Substitutions in a minibinder against CdiIo1

The binder covers a largely helical surface of CdiIo1, a protein from Pseudomonadota. Aspartates and glutamates give this surface an acidic character, and it is bordered by the target's N-terminal segment and a loop of small residues. The binder has 82 residues and faces the target with its first two helices and their neighbouring loops. All structures and effects on binding described here come from prediction, not from laboratory measurement.

Target sequence: MRVNSLSIKYYESMPSYSAAEVFYVRVDPGISVPDELLKALYYLLWFPGYFGFNWDALYDCLNDFEWIPCKKIVVVHERLPNFVDEDLKIYLEILRDAVASWSGSEAHEFEVFFRESDQCRVESILAS

Starting binder: SELSDEELAAAVNRVTRRKLAFVERHLAAVQNAPPGSPQQEFDRAVARRKARKFLKFLLFVRREGFEVDDRLIRYLESLLAQ

A model of the two together, with the target as the first chain:
């Protein structure tokens, strides 16, 4: 039953992983505008050159990961990006749907974490 | 954070719509590229990769008991047979 892995996850203590087994990236807590986030993810996740630096392109690349050699890919947020709620909702919806898109894949496992203290805020934005 | 059965079905449906849109967007890029060009061949390879991933997703969620439109499966199989 792997369908329950269709959701964003939350941590109390920063997760740690062996670098040889997991492609683990941490999103800079100082990011304050969507363009900074898109650039950060481009470099952190090794997005291909056709990446168009917009929300649709982000989701497209998060659904692919053909260029990532590790099976498990983990994105950790130390803090919610300091966006207006409209942009933050778009980002969170993309992450939620991208996580779900990997259900049943043998190629990759994709996990997204926020801090447990941010859980209520994340869920509130997604429900709005 | 566990999802209810209704929330899981909604997530499957959202992902299905997004993946279909991506396959079609990449197919449009093929049509807009100069015929026979290296760009067209690259776009075709990307579109086929996206279609394969989408097909595998649909087969998985159908196996898990979610309702899947079999016309989408046949559509993707037809694209990949080309």
């Amino acid at each position: 039953m792997r369908v329950n892995s269709l959701s964003i996850k939350y941590y109390e203590s920063m997760p740690s992983y062996s670098a040889a087994e997991v492609f683990y990236v941490r999103v800079d807590p100082g990011i304050s505008v969507p363009d900074e986030l898109l650039k950060a993810l481009y470099y952190l996740l090794w997005f291909p050159g056709y990446f168009g630096f917009n929300w649709d392109a982000l989701y497209d690349c998060l659904n692919d990961f053909e260029w990532i050699p590790c099976k498990k890919i983990v994105v950790v947020h130390e803090r919610l990006p300091n966006f207006v709620d409209e942009d933050l909702k778009i980002y969170l919806e993309i992450l939620r749907d991208a996580v779900a898109s990997w259900s049943g894949s043998e190629a990759h496992e994709f996990e997204v974490f926020f801090r447990e203290s941010d859980q209520c805020r994340v869920e509130s934005i997604l429900a709005s | 954070s566990e999802l209810s059965d209704e929330e899981l079905a909604a997530a499957v449906n959202r992902v299905t719509r997004r993946k279909l849109a991506f396959v079609e967007r990449h197919l449009a890029a093929v049509q807009n590229a100069p015929p026979g060009s290296p760009q067209q061949e690259f776009d075709r390879a990307v579109a086929r990769r996206k279609a394969r991933k989408f097909l595998k997703f649909l087969l998985f969620v159908r196996r898990e008991g979610f309702e899947v439109d079999d016309r989408l499966i046949r559509y993707l199989e037809s694209l990949l047979a080309q």

Each mutant is made from the parent, meaning the best design so far, and is compared with it. Substitutions are always in the binder.

Asparagine 13 to aspartate is computed to be flat for binding. This position on the first helix has no steady contact with the target in either form, which probably explains why the added negative charge matters little. The starting design remains the parent.

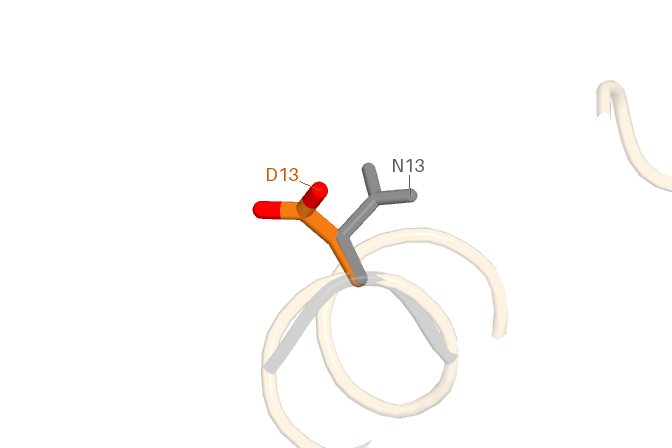
Asparagine 13 to aspartate, with the old side chain gray and the new one orange; target residues, blue in other close-ups, are too distant to be drawn. The close-ups each come from a single predicted structure, whose polar contacts are dashed; some don't hold up in repeat predictions, and the text doesn't count them.

With phenylalanine 60 to tyrosine and glutamate 64 to isoleucine, both on the second helix, recognition of the target is expected to continue unaltered. Tyr60 lies against target Ser103 and Gly104 just as phenylalanine does, while position 64 trades a marginal contact with target Val3 for packing against target Met1. The extra hydroxyl appears to be tolerated, but neither substitution is kept.

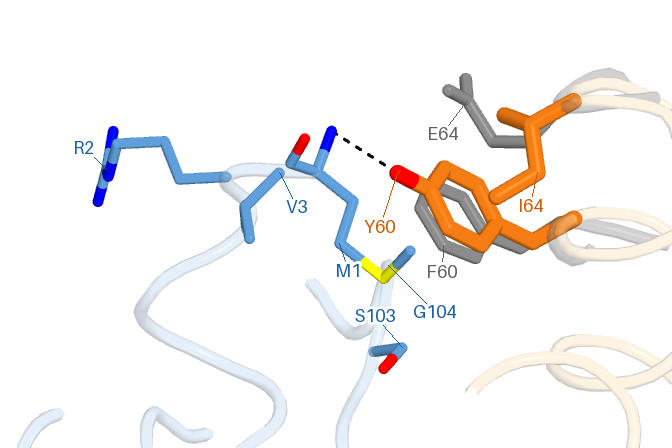
Phenylalanine 60 to tyrosine and glutamate 64 to isoleucine, with target Met1, Val3, Ser103 and Gly104.

Between the parent and the leucine 8 to glutamine mutant, the better predicted binder is the mutant, by a wide margin. Leu8, on the first helix, rests against target Val3 and Leu6. Glutamine keeps the contact with target Leu6 and hydrogen bonds to the backbone of target Val3. An amide may suit this loop because it can pair with exposed backbone, which leucine cannot do. This mutant becomes the parent.

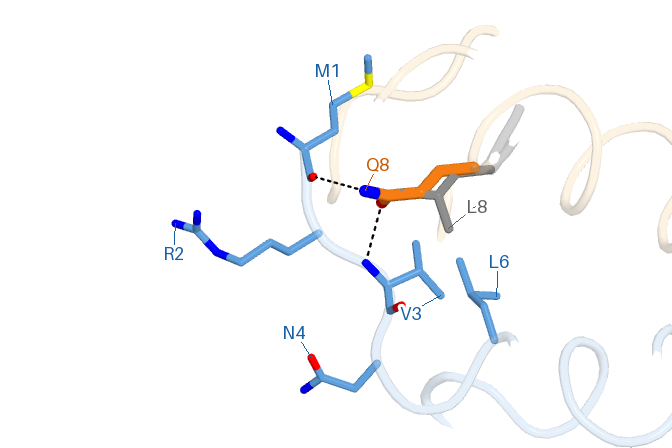
Leucine 8 to glutamine, with target Arg2, Val3, Asn4 and Leu6.

After arginine 49 to leucine and lysine 50 to alanine, the binder is predicted to hold the target more loosely than the parent does. On the second helix, Arg49 forms a salt bridge with target Asp64, and Lys50 pairs with target Asp60 and Asp64. Leu49 only grazes target Glu66, and Ala50 has no steady partner. Removing positive charge opposite an acidic patch is a likely cause, although the two effects cannot be separated. The parent stays.

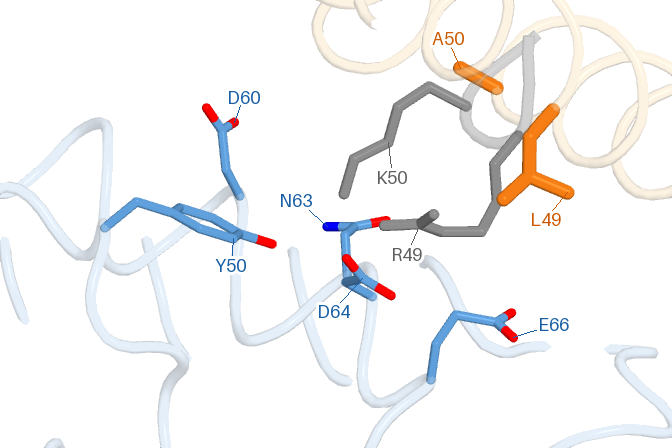
Arginine 49 to leucine and lysine 50 to alanine, with target Asp60, Asp64 and Glu66.

Combining arginine 49 to leucine with phenylalanine 66 to arginine is computed to be strongly negative for binding. Leu49 again gives up the salt bridge to target Asp64. In the loop after the second helix, Phe66 lies against target Met1 and Val3, whereas arginine hardly reaches the methionine. Binder Gln8, His26 and Lys50 also lose hydrogen bonds, suggesting a wider disturbance. The pair is dropped.

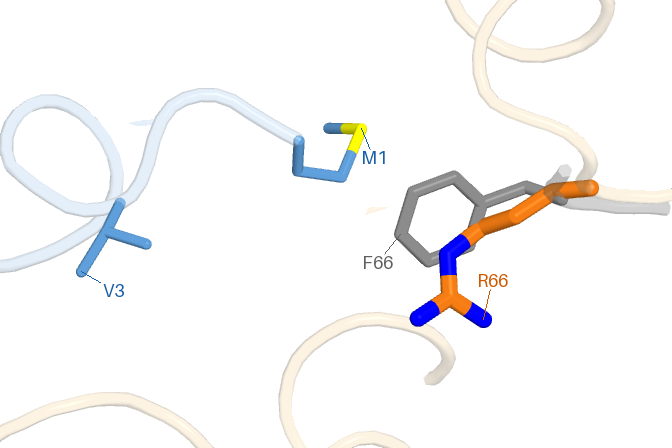
Phenylalanine 66 to arginine, with target Met1 and Val3.

Should lysine 53 to tyrosine and phenylalanine 57 to histidine be made, recognition is expected to deteriorate sharply. In the parent's second helix, Lys53 binds both the carboxylate and the backbone of target Asp64, and Phe57 rests on target Ser101. The mutant cannot be placed reliably on the target, so its contacts are unknown. Lost charge, altered packing or both could be responsible, and neither substitution is retained.

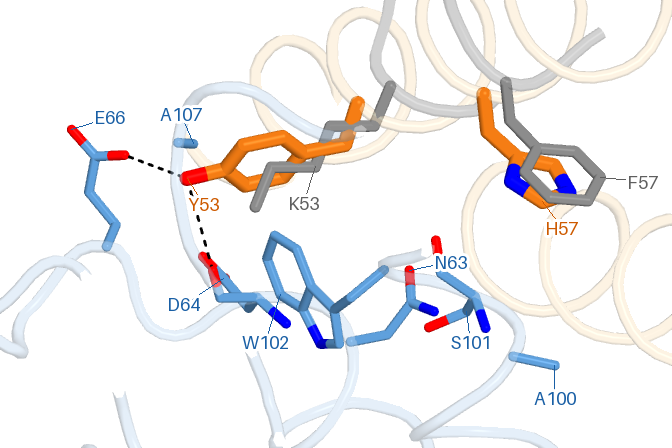
Lysine 53 to tyrosine and phenylalanine 57 to histidine, with target Asn63, Asp64, Ser101 and Trp102.

Of the parent and the serine 1 to glycine mutant, neither is the better predicted binder. The first residue exchanges a slight touch on target Ser7 for equally slight ones on target Gln119 and Glu123. Binder Asp5 gains a salt bridge to target Arg2, while binder Gln8 loses its hydrogen bond. These shifts may cancel, or that bond may be only part of what glutamine contributes. Ser1 stays.

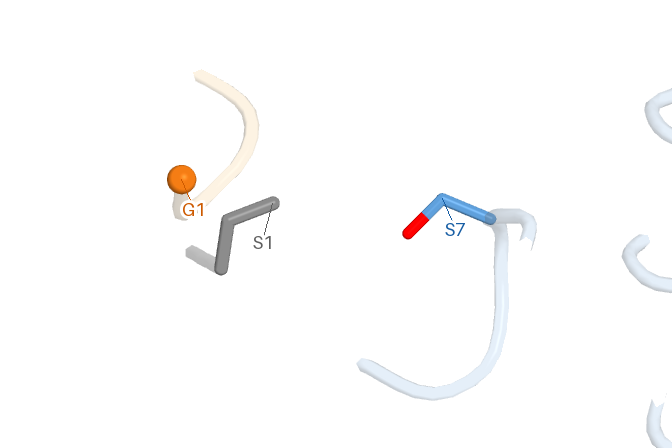
Serine 1 to glycine, with target Ser7.

After arginine 49 to tyrosine, the modelled hold on the target is much looser than the parent's. The ring still contacts target Glu66 but cannot replace the salt bridge to target Asp64. Hydrogen bonds to target Asp60 and packing against target Tyr50 disappear too. As a lone substitution, this points to arginine's charge and reach being important here, and Arg49 is kept.

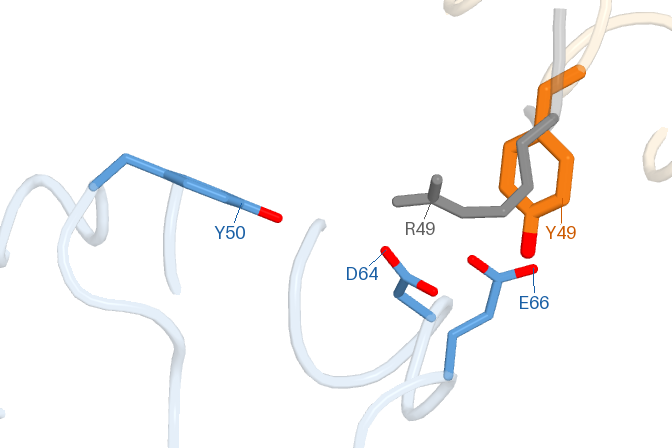
Arginine 49 to tyrosine, with target Tyr50, Asp64 and Glu66.

Arginine 18 to proline together with arginine 49 to proline is computed to be heavily negative for binding. Arg18 lies against target Tyr59 and pairs with target Asp97. Pro18 scarcely meets the tyrosine, and Pro49 has no steady contact. Each helix thus loses a salt bridge, and proline, which lacks a backbone amide hydrogen, may distort both. The parent is unchanged.

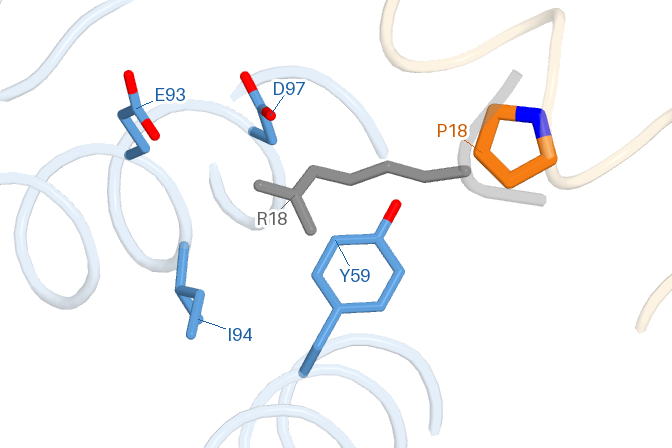
Arginine 18 to proline, with target Tyr59, Glu93, Ile94 and Asp97.

With alanine 9 to valine and arginine 25 to lysine, both on the first helix, recognition is expected to improve. Position 9 has no steady target contact before or after. Arg25 forms a salt bridge with target Asp56, whereas Lys25 only brushes target Asp60. Binder Arg49 gains a salt bridge to target Glu66, but contacts at the substituted positions do not explain the gain. Both substitutions are carried forward.

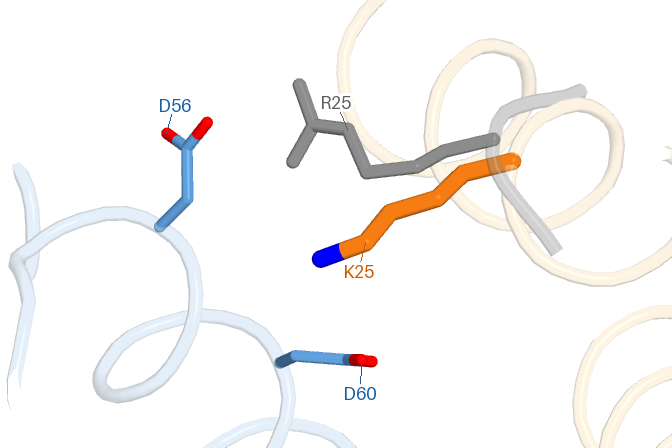
Arginine 25 to lysine, with target Asp56 and Asp60.

When the mutant with arginine 14 to lysine and glutamate 64 to isoleucine is set beside the parent, the parent is by far the better predicted binder. Arg14, on the first helix, lies along target Arg96 and pairs with target Asp97, while binder Glu64 contacts target Val3. No dependable arrangement emerges for the mutant, which is discarded. The earlier tolerance of Ile64 casts suspicion on the lysine, though it is not tested alone.

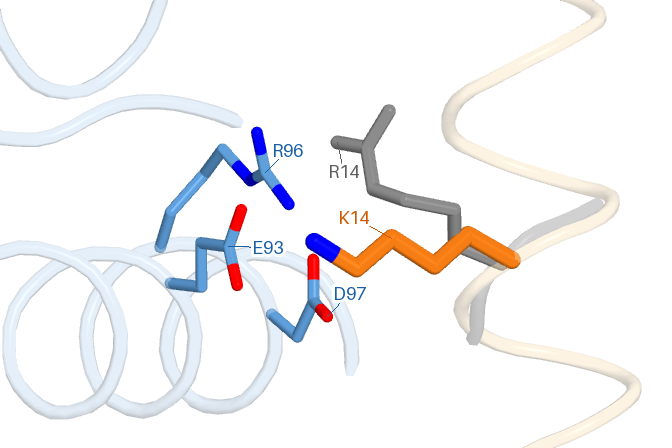
Arginine 14 to lysine, laid onto the parent's pose, with target Glu93, Arg96 and Asp97.

After phenylalanine 22 to leucine, the binder is predicted to hold the target more tightly than the parent does. From the first helix, the ring contacts target Asp56, Tyr59 and Asp60. Leucine keeps the latter two and reaches target Asn63 in place of the first. The smaller, branched side chain may fit more closely against this target helix. Leu22 joins the parent.

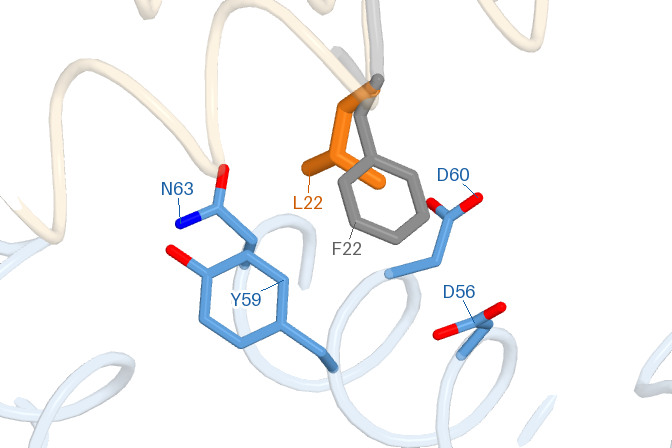
Phenylalanine 22 to leucine, with target Asp56, Tyr59, Asp60 and Asn63.

Phenylalanine 60 to serine is computed to be negative for binding. The ring covers target Val3, Ser103 and Gly104, while serine only skims the last two. Given the earlier tolerance of tyrosine, this loop seems to favor a broad aromatic face, which can lie close to the backbone at a glycine. Phe60 stays.

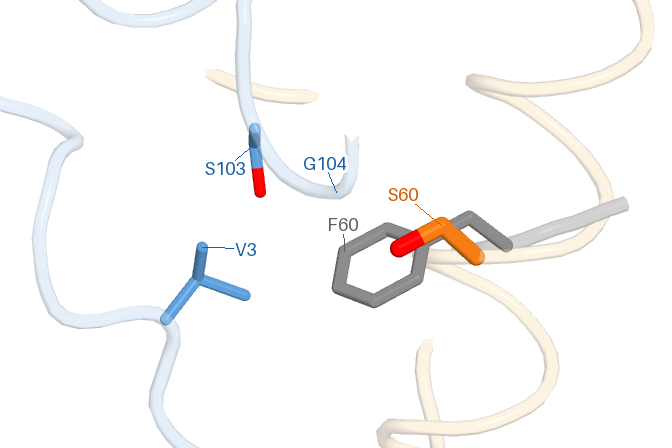
Phenylalanine 60 to serine, with target Val3, Ser103 and Gly104.

Should arginine 14 to glutamine and lysine 50 to histidine be made, predicted recognition deteriorates. Gln14 hydrogen bonds to target Asp97, and His50 hydrogen bonds to target Asp60 while touching target Asn63 and Asp64. Both positions remain engaged but lose their salt bridges. Neutral hydrogen bonds may be a poorer substitute at one or both sites, and the pair is set aside.

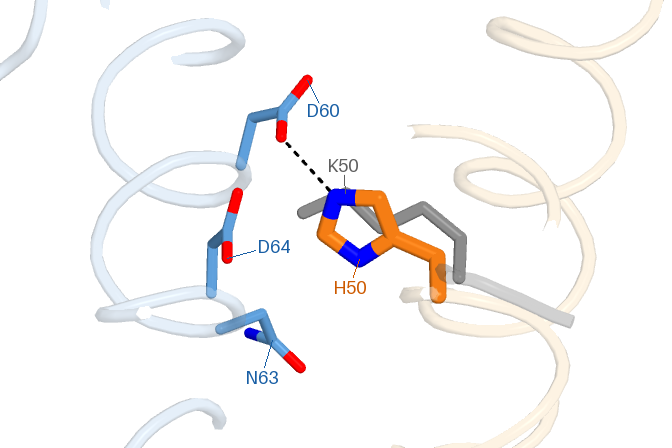
Lysine 50 to histidine, with target Asp60, Asn63 and Asp64.

Between the parent and the phenylalanine 66 to lysine mutant, the prediction favors neither. This loop position moves from target Arg2 and Val3 to target Met1, and binder Glu2 and Leu3 pick up contacts with the valine. The target's N-terminus appears able to settle against alternative partners. Phe66 is retained.

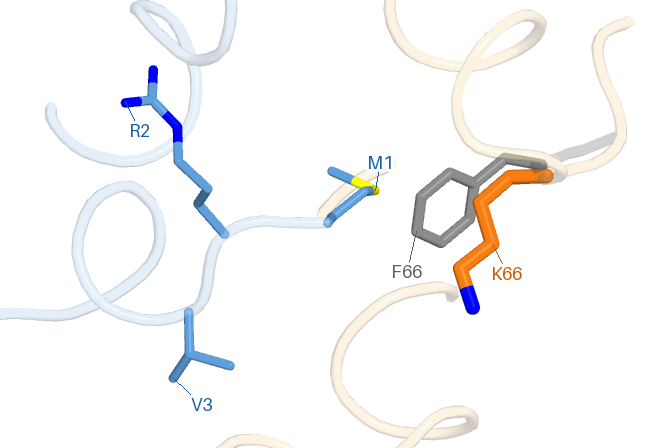
Phenylalanine 66 to lysine, with target Met1, Arg2 and Val3.

After glycine 65 to leucine, in the same loop, the binder is expected to hold on about as tightly as the parent. The glycine backbone hydrogen bonds to target Arg2, whereas leucine lies against target Met1 and Val3. Neighbouring binder Phe66 loses its contacts with target Arg2 and Val3, so the new packing may merely replace the old. Gly65 stays.

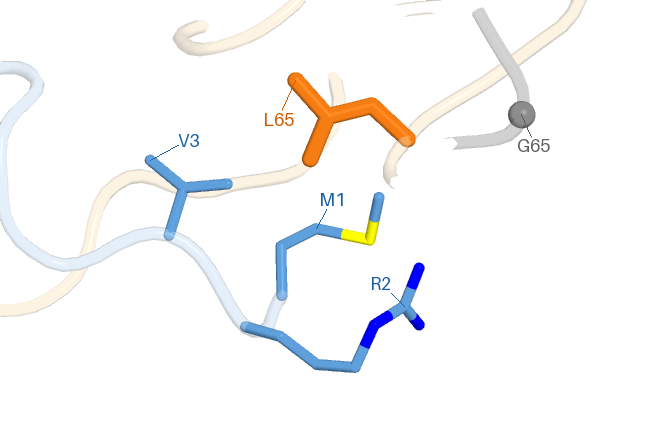
Glycine 65 to leucine, with target Met1, Arg2 and Val3.

Valine 15 to tyrosine with lysine 50 to arginine is computed to be strongly negative for binding. Val15, on the first helix, sits against target Asp97, Ala100 and Ser101, and tyrosine loses the serine contact. Arg50 preserves the lysine's polar interactions. Binder Leu3, Gln8 and Arg14 also lose packing, so the bulky ring may be pushing the first helix away, although an effect of Arg50 is not excluded. Neither is kept.

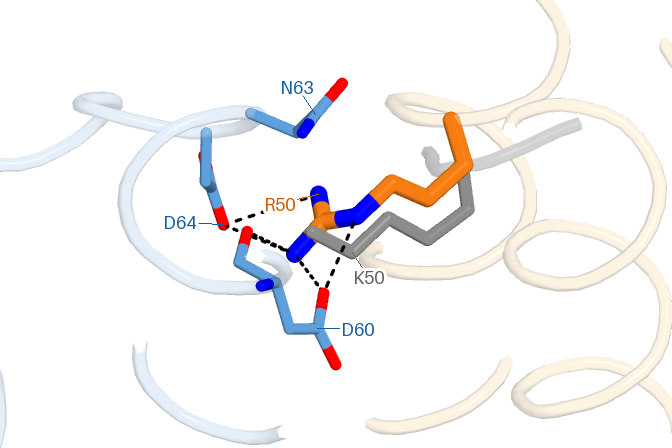
Lysine 50 to arginine, with target Asp60, Asn63 and Asp64.

With lysine 19 to asparagine and lysine 50 to glutamine, recognition is expected to improve. On the first helix, Asn19 keeps the hydrogen bond to target Asn63 and exchanges contact with target Ser101 for packing and a hydrogen bond with target Tyr59. Gln50 gives up the salt bridges to target Asp60 and Asp64 and binds the backbone of target Asn63, a residue that binder Lys53 now engages too. Together, well-placed amides appear to outweigh the lost charges. Both enter the parent.

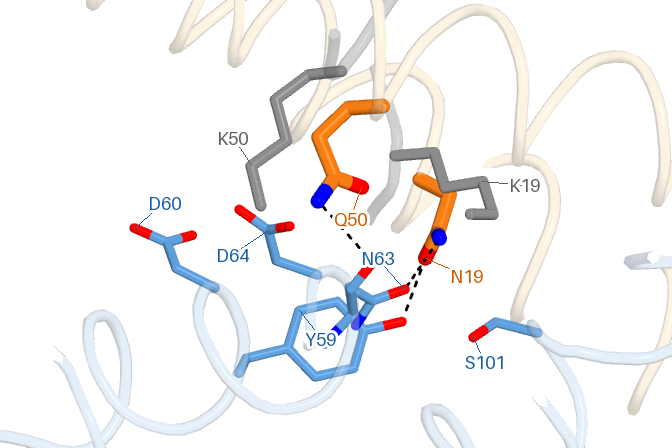
Lysine 19 to asparagine and lysine 50 to glutamine, with target Tyr59, Asp60, Asn63, Asp64 and Ser101.

Of the parent and the mutant with arginine 14 to aspartate and asparagine 19 to lysine, the parent is predicted to bind far better. Asp14 forms a salt bridge with target Arg96 but puts negative charge beside target Asp97, the arginine's former partner. Lys19 still bonds to target Asn63 but loses target Tyr59. Repulsion and the lost tyrosine contact may both contribute, and the mutant is dropped.

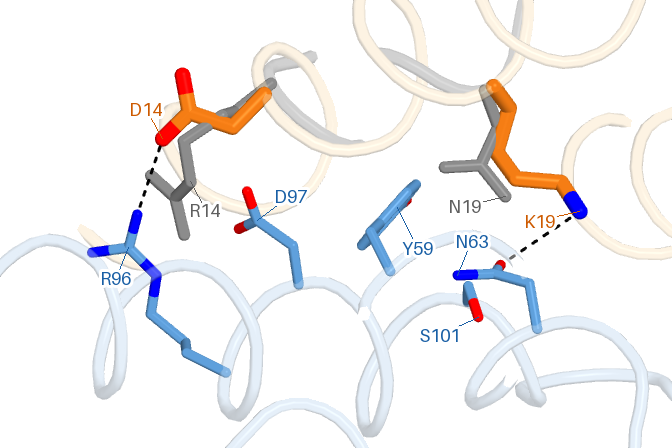
Arginine 14 to aspartate and asparagine 19 to lysine, with target Tyr59, Asn63, Arg96 and Asp97.

The best design overall carries leucine 8 to glutamine, alanine 9 to valine, lysine 19 to asparagine, phenylalanine 22 to leucine, arginine 25 to lysine and lysine 50 to glutamine. It is predicted to bind far better than the starting design, and its interface is modelled with confidence.

Final binder: SELSDEEQVAAVNRVTRRNLALVEKHLAAVQNAPPGSPQQEFDRAVARRQARKFLKFLLFVRREGFEVDDRLIRYLESLLAQ

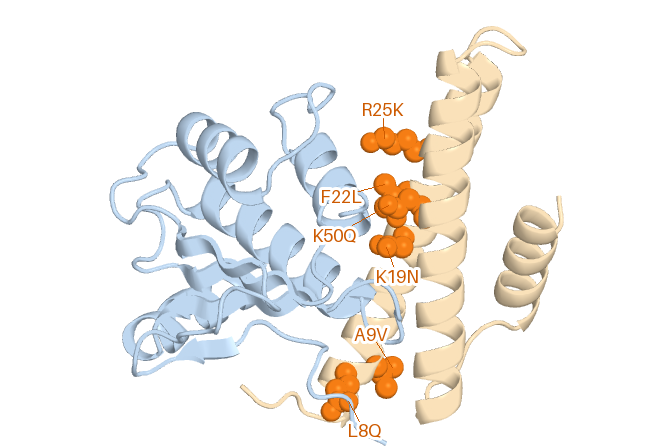
The final complex, with the target pale blue, the binder pale orange and the side chains that differ from the start as orange spheres.

Against CdiIo1, the predictions favor positive charge at particular places: binder Arg14 and Arg18 beside target Asp97, and binder Arg49 beside target Asp64 and Glu66. The evidence is most direct for Arg49, since the other two change only in double mutants. Around target Tyr59 and Asn63, they favor neutral side chains, with leucine at binder position 22 and the amides Asn19 and Gln50, which are supported as a pair.

Toward the edge of the site, the predictions favor glutamine at binder position 8, next to the target's N-terminal backbone, and an aromatic ring at position 60, over target Ser103 and Gly104. The compact Val15, along with Lys53 and Phe57, is worth preserving in the binder, on evidence from paired substitutions. Binder positions 1, 13, 65 and 66 tolerate the single substitutions tried, without gain. The changes to avoid, by these predictions, are removing the arginines at 14, 18 or 49, placing an acid beside target Asp97, putting proline in the contact helices, shrinking position 60 and, probably, enlarging position 15.